# Fitting an antibody to a charged helical site on a DUF4351 protein

A binder at this site has to cover exposed leucines while accommodating the acids, arginines and glutamine mixed in among them. Burying hydrocarbon pays, but burying a polar group without a partner costs. The target is a DUF4351 domain-containing protein from Oscillatoriales, possibly one domain of it, and the binder is an antibody Fv. All structures and binding effects here came from computation, not laboratory testing.

Target sequence: MELSPLYLERLENATQQGIQQGQRLMVEGMLQAKFGEVDAELSAIIDPLLLIPPLDMSRLIYQLSREELLARVRNPN

Starting design: VH: EVQLQQSGAELVKPGASVKLSCTASGFNVRSNFVHWVKQRPEKGLEWIGRILAGAGSAKYDPKFQDKATITADTSSNTAYLQLSSLTSEDTAVYYCAGERFLNLHYWGQGTTLTVSS VL: DIQMTQSPASLSASVGETVTITCRASGNIVNGLAWYQQKQGKSPQLLVYNANNLEDGVPSRFSGSGSGTQYSLKINSLQPEDFGSYYCQHYDFPRWTFGGGTKLEIK

Modelled complex:
């Protein structure tokens, strides 16, 4: 079976969705491990956190208090 | 364009207190850490502490815990470093620096503090 | 607490030479290390972050490397504007510690 351009595009899209979903689960797990319940405030910063390079993001979650993380990430400018 | 503008040089007597300022533009102190760094003549850089105004607390290197007080005013977008009980050991250039992902990416021009009779 | 030992304290070199400055951490750090350049009378400027990421606008003759406890800044083909002081800094919470600095002078 030859792979069409459309099939290759769909495979790439599914791969990227899987990567994004895996990264989101990881961030949720990190927040839950450090802060316990991932409530509405913490949930709201997951997407902004996913825009940060993974090593920098991990350092922020590891080092910052809940209040610092919310203040730093919710309104970055 | 991020800029950190620091207050001017200070000449103060031993035992006094001083409050240095760092006003940001293009950089919101509410959501971005501002750090303070000390550099004595012919000495290296020493980290004093940092503040995130949106979280309302400052953190310090232990050797500056009883010397320095870091505050911020979000309405003027300004961070402050207050130094108490000044001695000649406090004579230095003091820098403010803006953090980006935990590194000191943006630097003010420095404020020279001279403690002398 | 992590302490940074930077070496050498001073270094003389000629334009066109390649030099290496090192920092040793007293315990493992996860590439949470930056390098700064400070020219006389000026504020420090970030060169490298996360051990090996070159800051935008910094010439490619600068490079950072290392992991664990050993980190280096390499400057290939020194230019007249590269002379000054260099500092490493680790930024793993709760401490932000600078190395003692390296003064790079023209030979």
């Amino acid at each position: 079976m030859e792979l069409s351009p459309l099939y290759l595009e769909r495979l790439e899209n599914a791969t990227q969705q899987g990567i994004q979903q895996g990264q989101r689960l990881m961030v949720e797990g990190m927040l839950q491990a450090k802060f316990g319940e991932v409530d509405a405030e913490l949930s709201a910063i997951i997407d902004p956190l996913l825009l940060i390079p993974p090593l920098d993001m991990s350092r922020l979650i590891y080092q910052l208090s809940r209040e610092e993380l919310l203040a730093r990430v919710r309104n970055p400018n | 364009e991020v800029q950190l503008q620091q207050s001017g040089a200070e000449l103060v007597k031993p035992g006094a207190s001083v409050k240095l300022s760092c006003t940001a533009s293009g950089f919101n102190v509410r959501s971005n850490f501002v750090h303070w760094v000390k550099q004595r003549p012919e000495k290296g850089l020493e980290w004093i502490g940092r503040i995130l105004a949106g979280a309302g607390s400052a953190k310090y290197d232990p050797k500056f815990q009883d010397k320095a007080t870091i505050t911020a005013d979000t309405s003027s977008n300004t961070a402050y470093l207050q130094l108490s009980s000044l001695t000649s050991e406090d004579t230095a250039v003091y820098y403010c620096a803006g953090e980006r992902f935990l590194n000191l990416h943006y630097w003010g021009q420095g404020t020279t503090l001279t403690v002398s009779s | 607490d992590i302490q940074m030992t930077q070496s050498p304290a001073s270094l003389s070199a000629s334009v066109g030479e390649t030099v290496t400055i090192t920092c040793r951490a007293s315990g493992n750090i996860v590439n949470g290390l930056a390098w700064y350049q400070q020219k006389q009378g000026k504020s420090p400027q970030l060169l490298v972050y996360n051990a090996n990421n070159l800051e935008d606008g910094v010439p490619s003759r600068f490079s950072g490397s290392g992991s664990g406890t050993q980190y280096s800044l390499k400057i290939n083909s020194l230019q007249p504007e590269d002379f000054g002081s260099y500092y490493c800094q680790h930024y793993d919470f709760p401490r932000w510690t600078f190395g003692g600095g390296t003064k790079l002078e023209i030979k």

H: and L: mark the antibody's heavy and light chains, each numbered sequentially; unprefixed residues belong to the target. At the start, CDR-H1 and CDR-H2 covered the stretch from L64 to P76, CDR-H3 lay against I52, P53, D56, R59 and L60, and the light chain hydrogen-bonded to D56, R59 and Q63.

## 1. H:L52I

H:L52, in CDR-H2, packed against E68, A71 and R72. Mutating it to isoleucine likely favored complex formation, and the variant became the running best. The same neighbors remained in contact, so any advantage presumably lay in how the β-branched side chain fitted them.

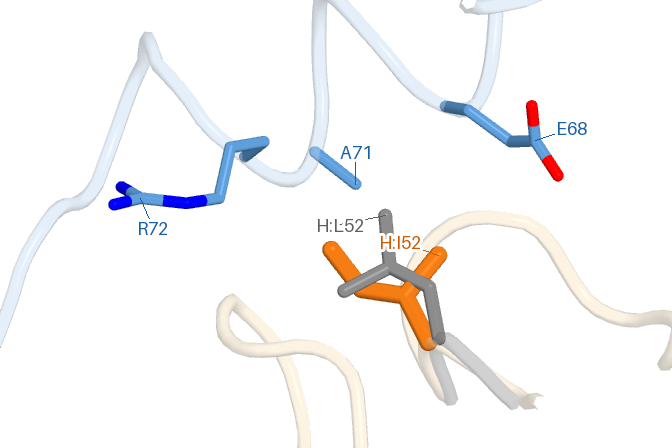
H:L52I beside E68, A71 and R72, with the old side chain gray, the new one orange and target residues blue. Only one of the repeated predictions is pictured each time, with dashes for its possible hydrogen bonds; only those that persist from model to model count as bonds in the text.

## 2. H:A55G

H:A55G removed a CDR-H2 methyl group that rested on E67 and E68. For binding to the target, this was predicted to be harmful, and alanine stayed. Glycine only grazed E67, E68 and A71, suggesting that the methyl had supplied useful packing or steadied the loop.

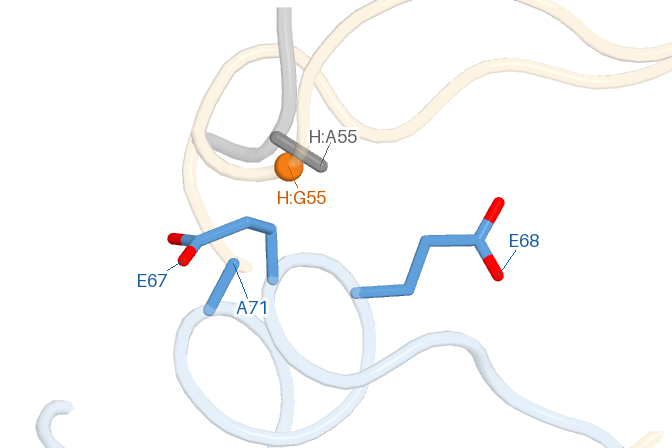
H:A55G with target E67, E68 and A71.

## 3. L:F93W

L:F93, in CDR-L3, leaned on Q63. The L:F93W variant, set against the running best, was predicted to be an equivalent binder and was not kept. Tryptophan preserved that packing and made a backbone hydrogen bond to Q63, but its larger ring apparently added little.

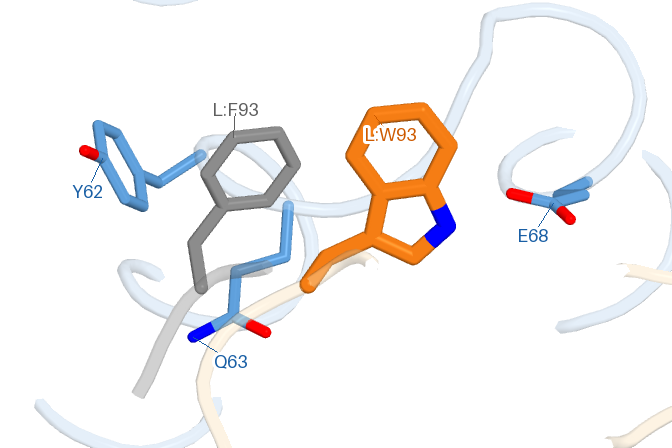
L:F93W with target Y62, Q63 and E68.

## 4. L:N31G

L:N31, in CDR-L1, hydrogen-bonded to R59 through its backbone. L:N31G likely left complex formation unaffected and was set aside. Glycine made the same bond, which needs no side chain.

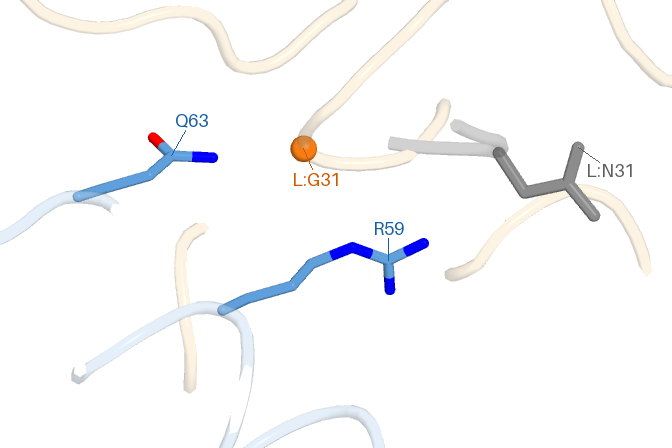
L:N31G near R59 and Q63, with the old binder laid onto the new pose.

## 5. H:F101Y and L:D92S

H:F101, in CDR-H3, packed on I52, D56 and L60, while L:D92, in CDR-L3, formed a salt bridge with R59. For predicted binding, H:F101Y with L:D92S was beneficial, and both were carried forward.

Tyrosine kept the ring's contacts and also reached R72. Serine hydrogen-bonded to R59 and, through its backbone, to Q63, which gained a bond from L:W96 too. Neutral hydrogen bonds may have served as well as the salt bridge at less cost in shed water, but neither mutation was tested alone.

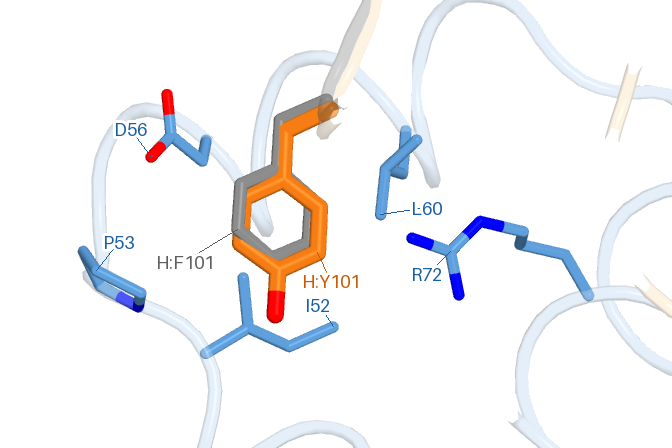
H:F101Y with target I52, P53, D56, L60 and R72.

## 6. H:S31Q, H:I52F and H:A55Y

H:S31Q altered a CDR-H1 hydrogen bond partner of the N75 backbone, while H:I52F and H:A55Y enlarged the residues lying against E67, E68, A71 and R72. This variant was predicted to bind far more weakly than the running best and was dropped. It could not be placed reliably on the target. Crowding against the helix is plausible, though no single mutation can be blamed.

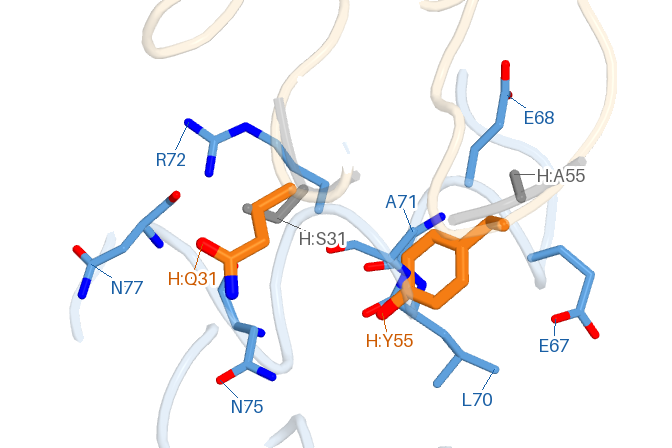
H:A55Y and H:S31Q laid onto the earlier design's pose, near E67, E68, A71, R72 and N75.

## 7. L:F93E

L:F93E put an acid in place of a ring that now packed on Y62. It likely left complex formation unchanged and was not adopted. Glutamate only brushed Q63, and the L:W96 bond to Q63 disappeared, while H:L102 gained packing there and L:N50 on L55. These shifts may have offset each other.

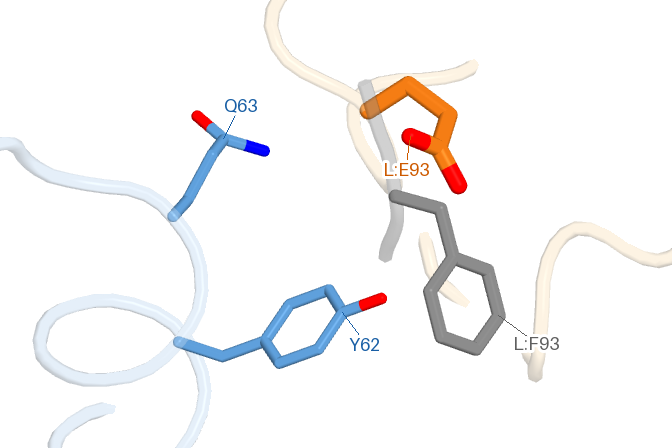
L:F93E with target Y62 and Q63.

## 8. H:S31N and L:F93E

H:S31N changed the serine bonded to the N75 backbone, and L:F93E again replaced the ring on Y62. For modelled binding, the pair was inconsequential and was not retained. Asparagine bonded to the A71 backbone instead and packed on N75, apparently an even trade, while glutamate again made little contact.

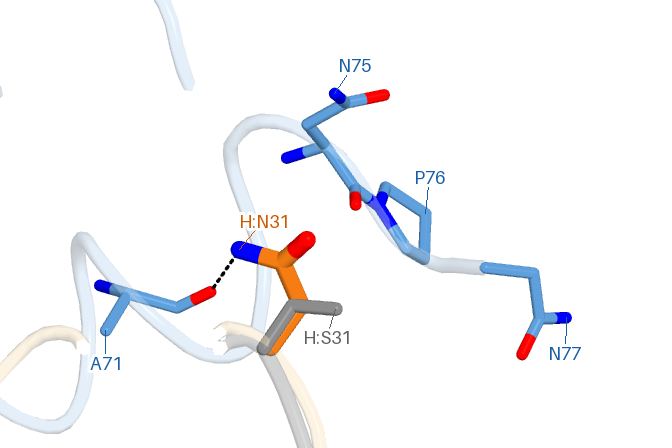
H:S31N with target A71, N75, P76 and N77.

## 9. L:F93T

L:F93T shrank the side chain against Y62. The variant was predicted to match the running best, which stayed in place. Threonine scarcely reached Y62 or Q63, further suggesting that the ring was dispensable in this loop.

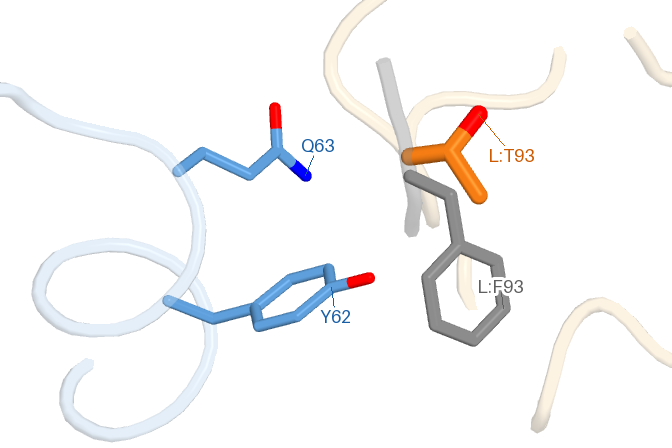
L:F93T with target Y62 and Q63.

## 10. L:G32Y

L:G32, in CDR-L1, lay at the edge of contact with R59. L:G32Y likely disfavored complex formation by a wide margin and was rejected. Tyrosine packed on R59, but L:Y91 lost its own packing there, and H:F33 and H:Y101 both lost R72. The added bulk may have shifted the whole Fv.

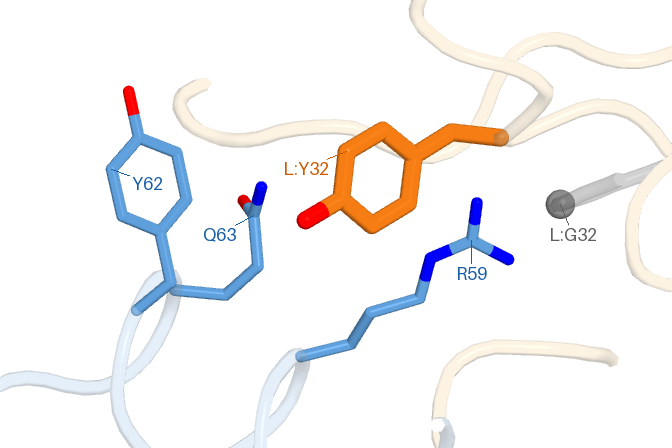
L:G32Y with target R59, Y62 and Q63.

## 11. L:N50T, L:S92A and L:F93L

L:N50, in CDR-L2, hydrogen-bonded to D56 and R59, L:S92 bonded to R59 and Q63, and L:F93 touched Y62. For predicted binding, combining L:N50T, L:S92A and L:F93L was harmful, and none was kept.

Leucine still met Y62, and alanine retained the backbone bond to Q63. However, threonine only skimmed L55 and D56, and R59 lost its bonds to L:N50, L:S92 and L:N31. Thinning this polar network was a likely cause, although H:Y101 also slipped off L60 and R72.

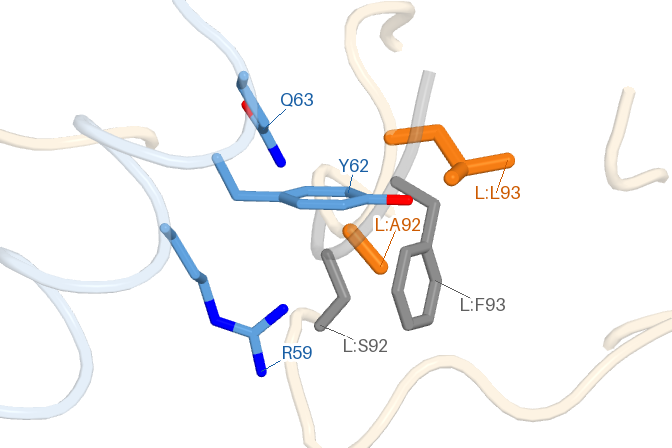
L:S92A and L:F93L with target R59, Y62 and Q63.

## 12. L:G32L and L:F93L

L:G32L added bulk beside R59, and L:F93L replaced the ring on Y62. Against the running best, the variant was a far weaker predicted binder and was discarded. L:L32 packed on R59, L:L93 hardly touched Q63, and L:N31 lost its bond to R59. H:F33 and H:Y101 left R72 as in trial 10, implicating bulk at L:32 without isolating it.

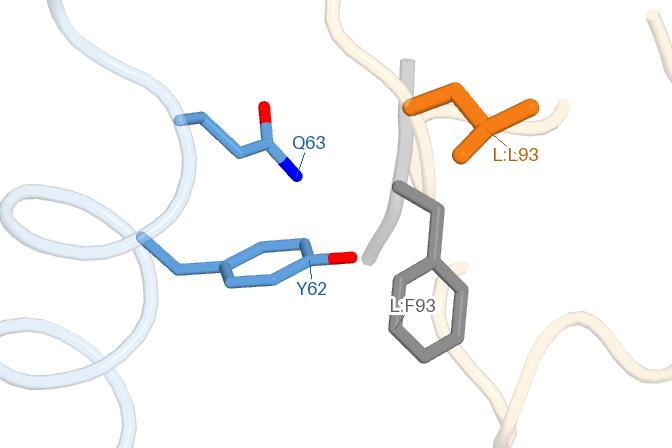
L:F93L with target Y62 and Q63.

## 13. L:F93E, L:R95P and L:W96Y

L:F93E, L:R95P and L:W96Y all fell in CDR-L3, where L:F93 touched Y62, L:R95 had no lasting target contact and L:W96 hydrogen-bonded to Q63. Together they likely favored complex formation, giving a new running best.

Glutamate now both packed on and hydrogen-bonded to Y62, and tyrosine did the same with Q63. Proline stayed clear of the target but may have shaped the loop. Because L:F93E alone had been neutral in the predictions, the gain probably required one or both of its companions.

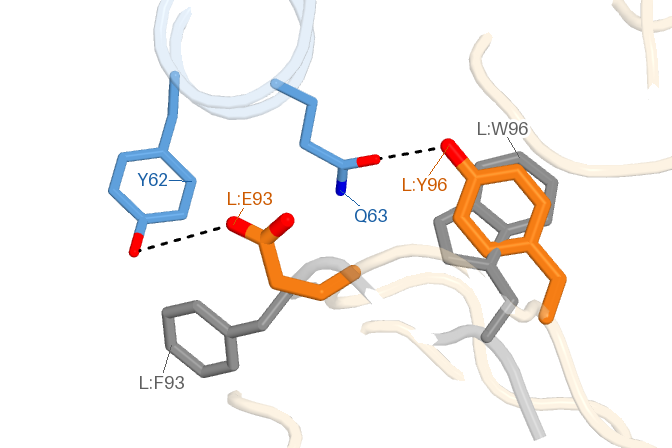
L:F93E and L:W96Y with target Y62 and Q63.

## 14. L:N31G

L:N31G was retried in the new background, where L:N31 still bonded to R59 through its backbone. For computed binding it was again inconsequential, and asparagine stayed. The bond survived, as expected of a main-chain interaction.

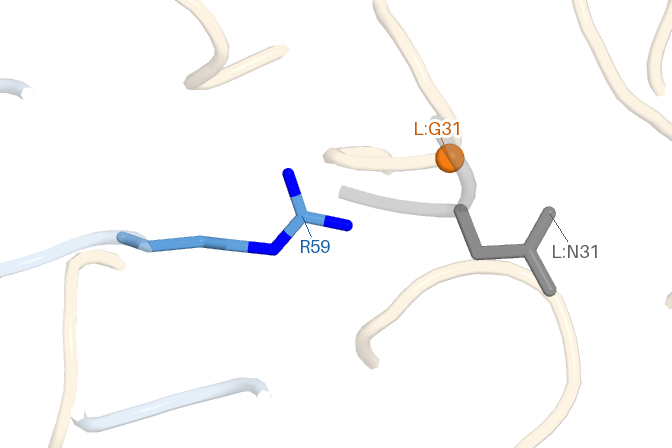
L:N31G with target R59.

## 15. H:A55N, L:N31K and L:E93F

H:A55N, L:N31K and L:E93F changed residues that contacted E67 and E68, R59, and Y62, respectively. The variant was predicted to be weaker than the running best and was dropped. Asparagine packed only on E68, lysine lost the backbone bond to R59, and phenylalanine gave up Y62. Any of these could have contributed, as could placing a positive charge near R59.

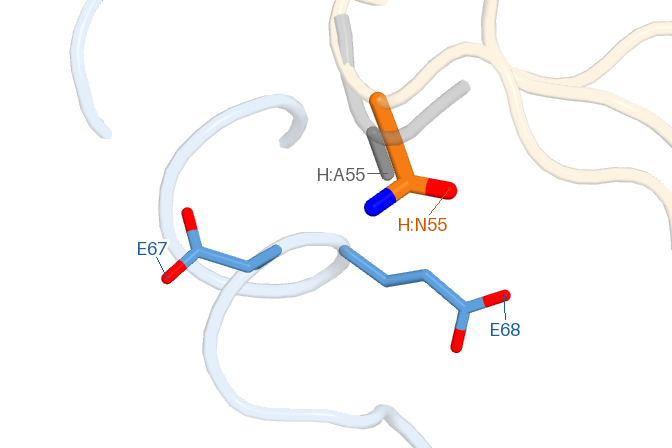
H:A55N with target E67 and E68.

## 16. H:F33W, H:R50M and L:Y91K

H:F33 packed on L64, E68 and R72, H:R50 formed a salt bridge with E68, and L:Y91 packed on R59 and backbone-bonded to Q63. H:F33W, H:R50M and L:Y91K together likely disfavored complex formation severely and were rejected. No dependable pose emerged. A larger ring, a lost charge pair and a lysine beside R59 were all plausible, inseparable causes.

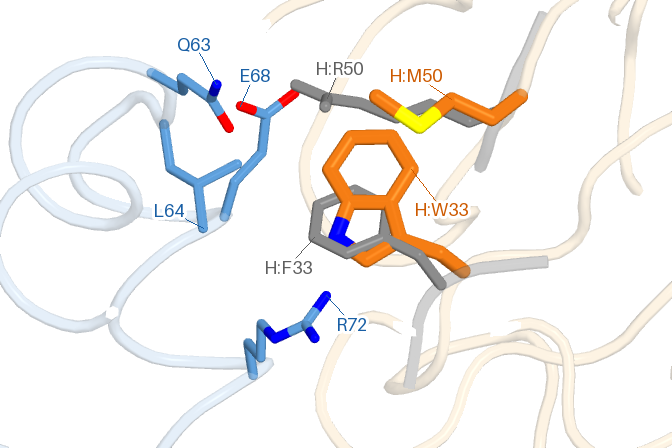
H:F33W and H:R50M with target Q63, L64, E68 and R72.

## 17. H:E99Q and L:E93R

H:E99, in CDR-H3, lightly touched L60 and R72, and L:E93 bonded to Y62. For predicted binding, H:E99Q with L:E93R was very harmful, and neither was kept. Glutamine made no stable contact, arginine lost Y62, and H:Y101 came away from I52, D56 and L60. Both mutations made the binder more positive, perhaps a poor match for R59 and R72.

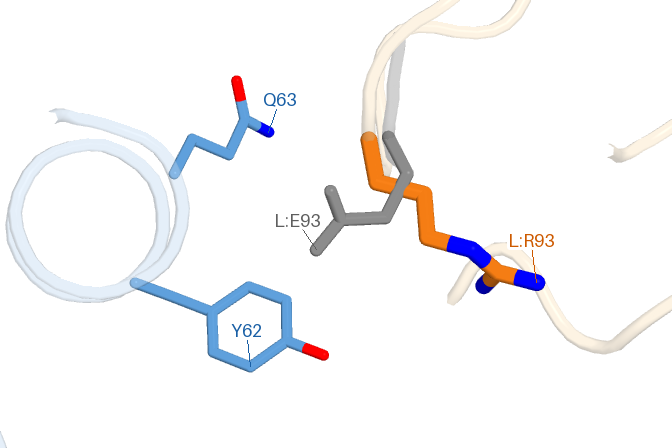
L:E93R with target Y62 and Q63.

## 18. L:G32A

L:G32A added a methyl group where glycine grazed R59. The variant was predicted to bind about as well as the running best and was not adopted. Alanine also only grazed R59; L:Y91 lost packing there, while H:Y101 gained P53 and H:L102 gained Q63. There seemed to be room for a methyl, unlike the larger side chains tried.

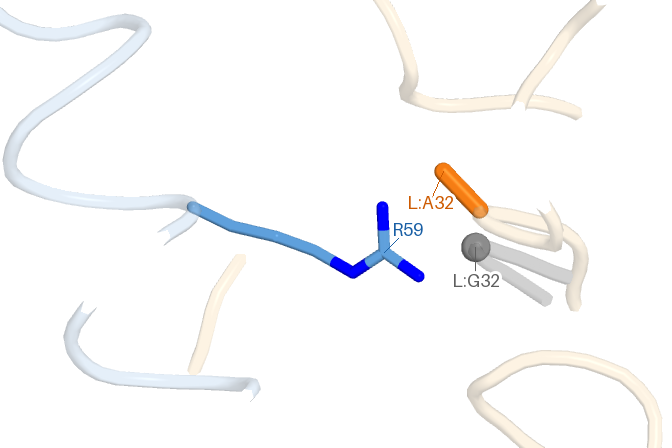
L:G32A with target R59.

## What the predictions favor at this site

The overall best came from trial 13 and carried H:L52I, H:F101Y, L:D92S, L:F93E, L:R95P and L:W96Y. It had a confidently modelled interface and was predicted to bind far better than the starting design.

Final design: VH: EVQLQQSGAELVKPGASVKLSCTASGFNVRSNFVHWVKQRPEKGLEWIGRIIAGAGSAKYDPKFQDKATITADTSSNTAYLQLSSLTSEDTAVYYCAGERYLNLHYWGQGTTLTVSS VL: DIQMTQSPASLSASVGETVTITCRASGNIVNGLAWYQQKQGKSPQLLVYNANNLEDGVPSRFSGSGSGTQYSLKINSLQPEDFGSYYCQHYSEPPYTFGGGTKLEIK

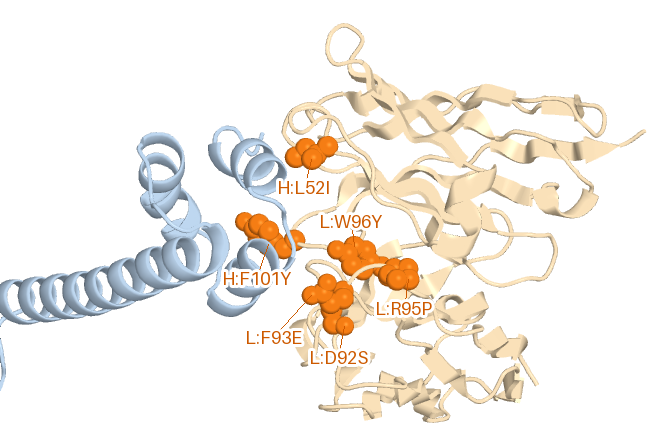
The final complex, with the target pale blue, the binder pale orange and side chains differing from the start as orange spheres.

On the heavy chain, the predictions favor compact hydrophobic residues against the E67 to R72 helix, with isoleucine at H:52 and alanine rather than glycine at H:55. The best model pairs H:R50 with E68, rests H:F33 on L64, E68 and R72, and covers L60 with H:Y101 and H:L102. A small polar residue, serine or asparagine, suits H:31 beside the target's backbone.

On the light chain, they favor hydrogen bond partners for D56, Y62 and Q63, supplied by L:N50, L:E93, L:Y96 and the backbones of L:Y91 and L:S92. R59 is held by CDR-L1 backbone bonds and the L:Y91 ring, with glycine or alanine leaving room at L:32. Position L:93 tolerated varied side chains in the original loop, and glutamate bonded to Y62 only alongside L:P95 and L:Y96.

The clearest thing to avoid is bulk at L:32. Large aromatics at H:52 and H:55, stripping polar partners from D56 and R59, and adding positive charge near the target's arginines also accompanied predicted losses, though only in combined mutations.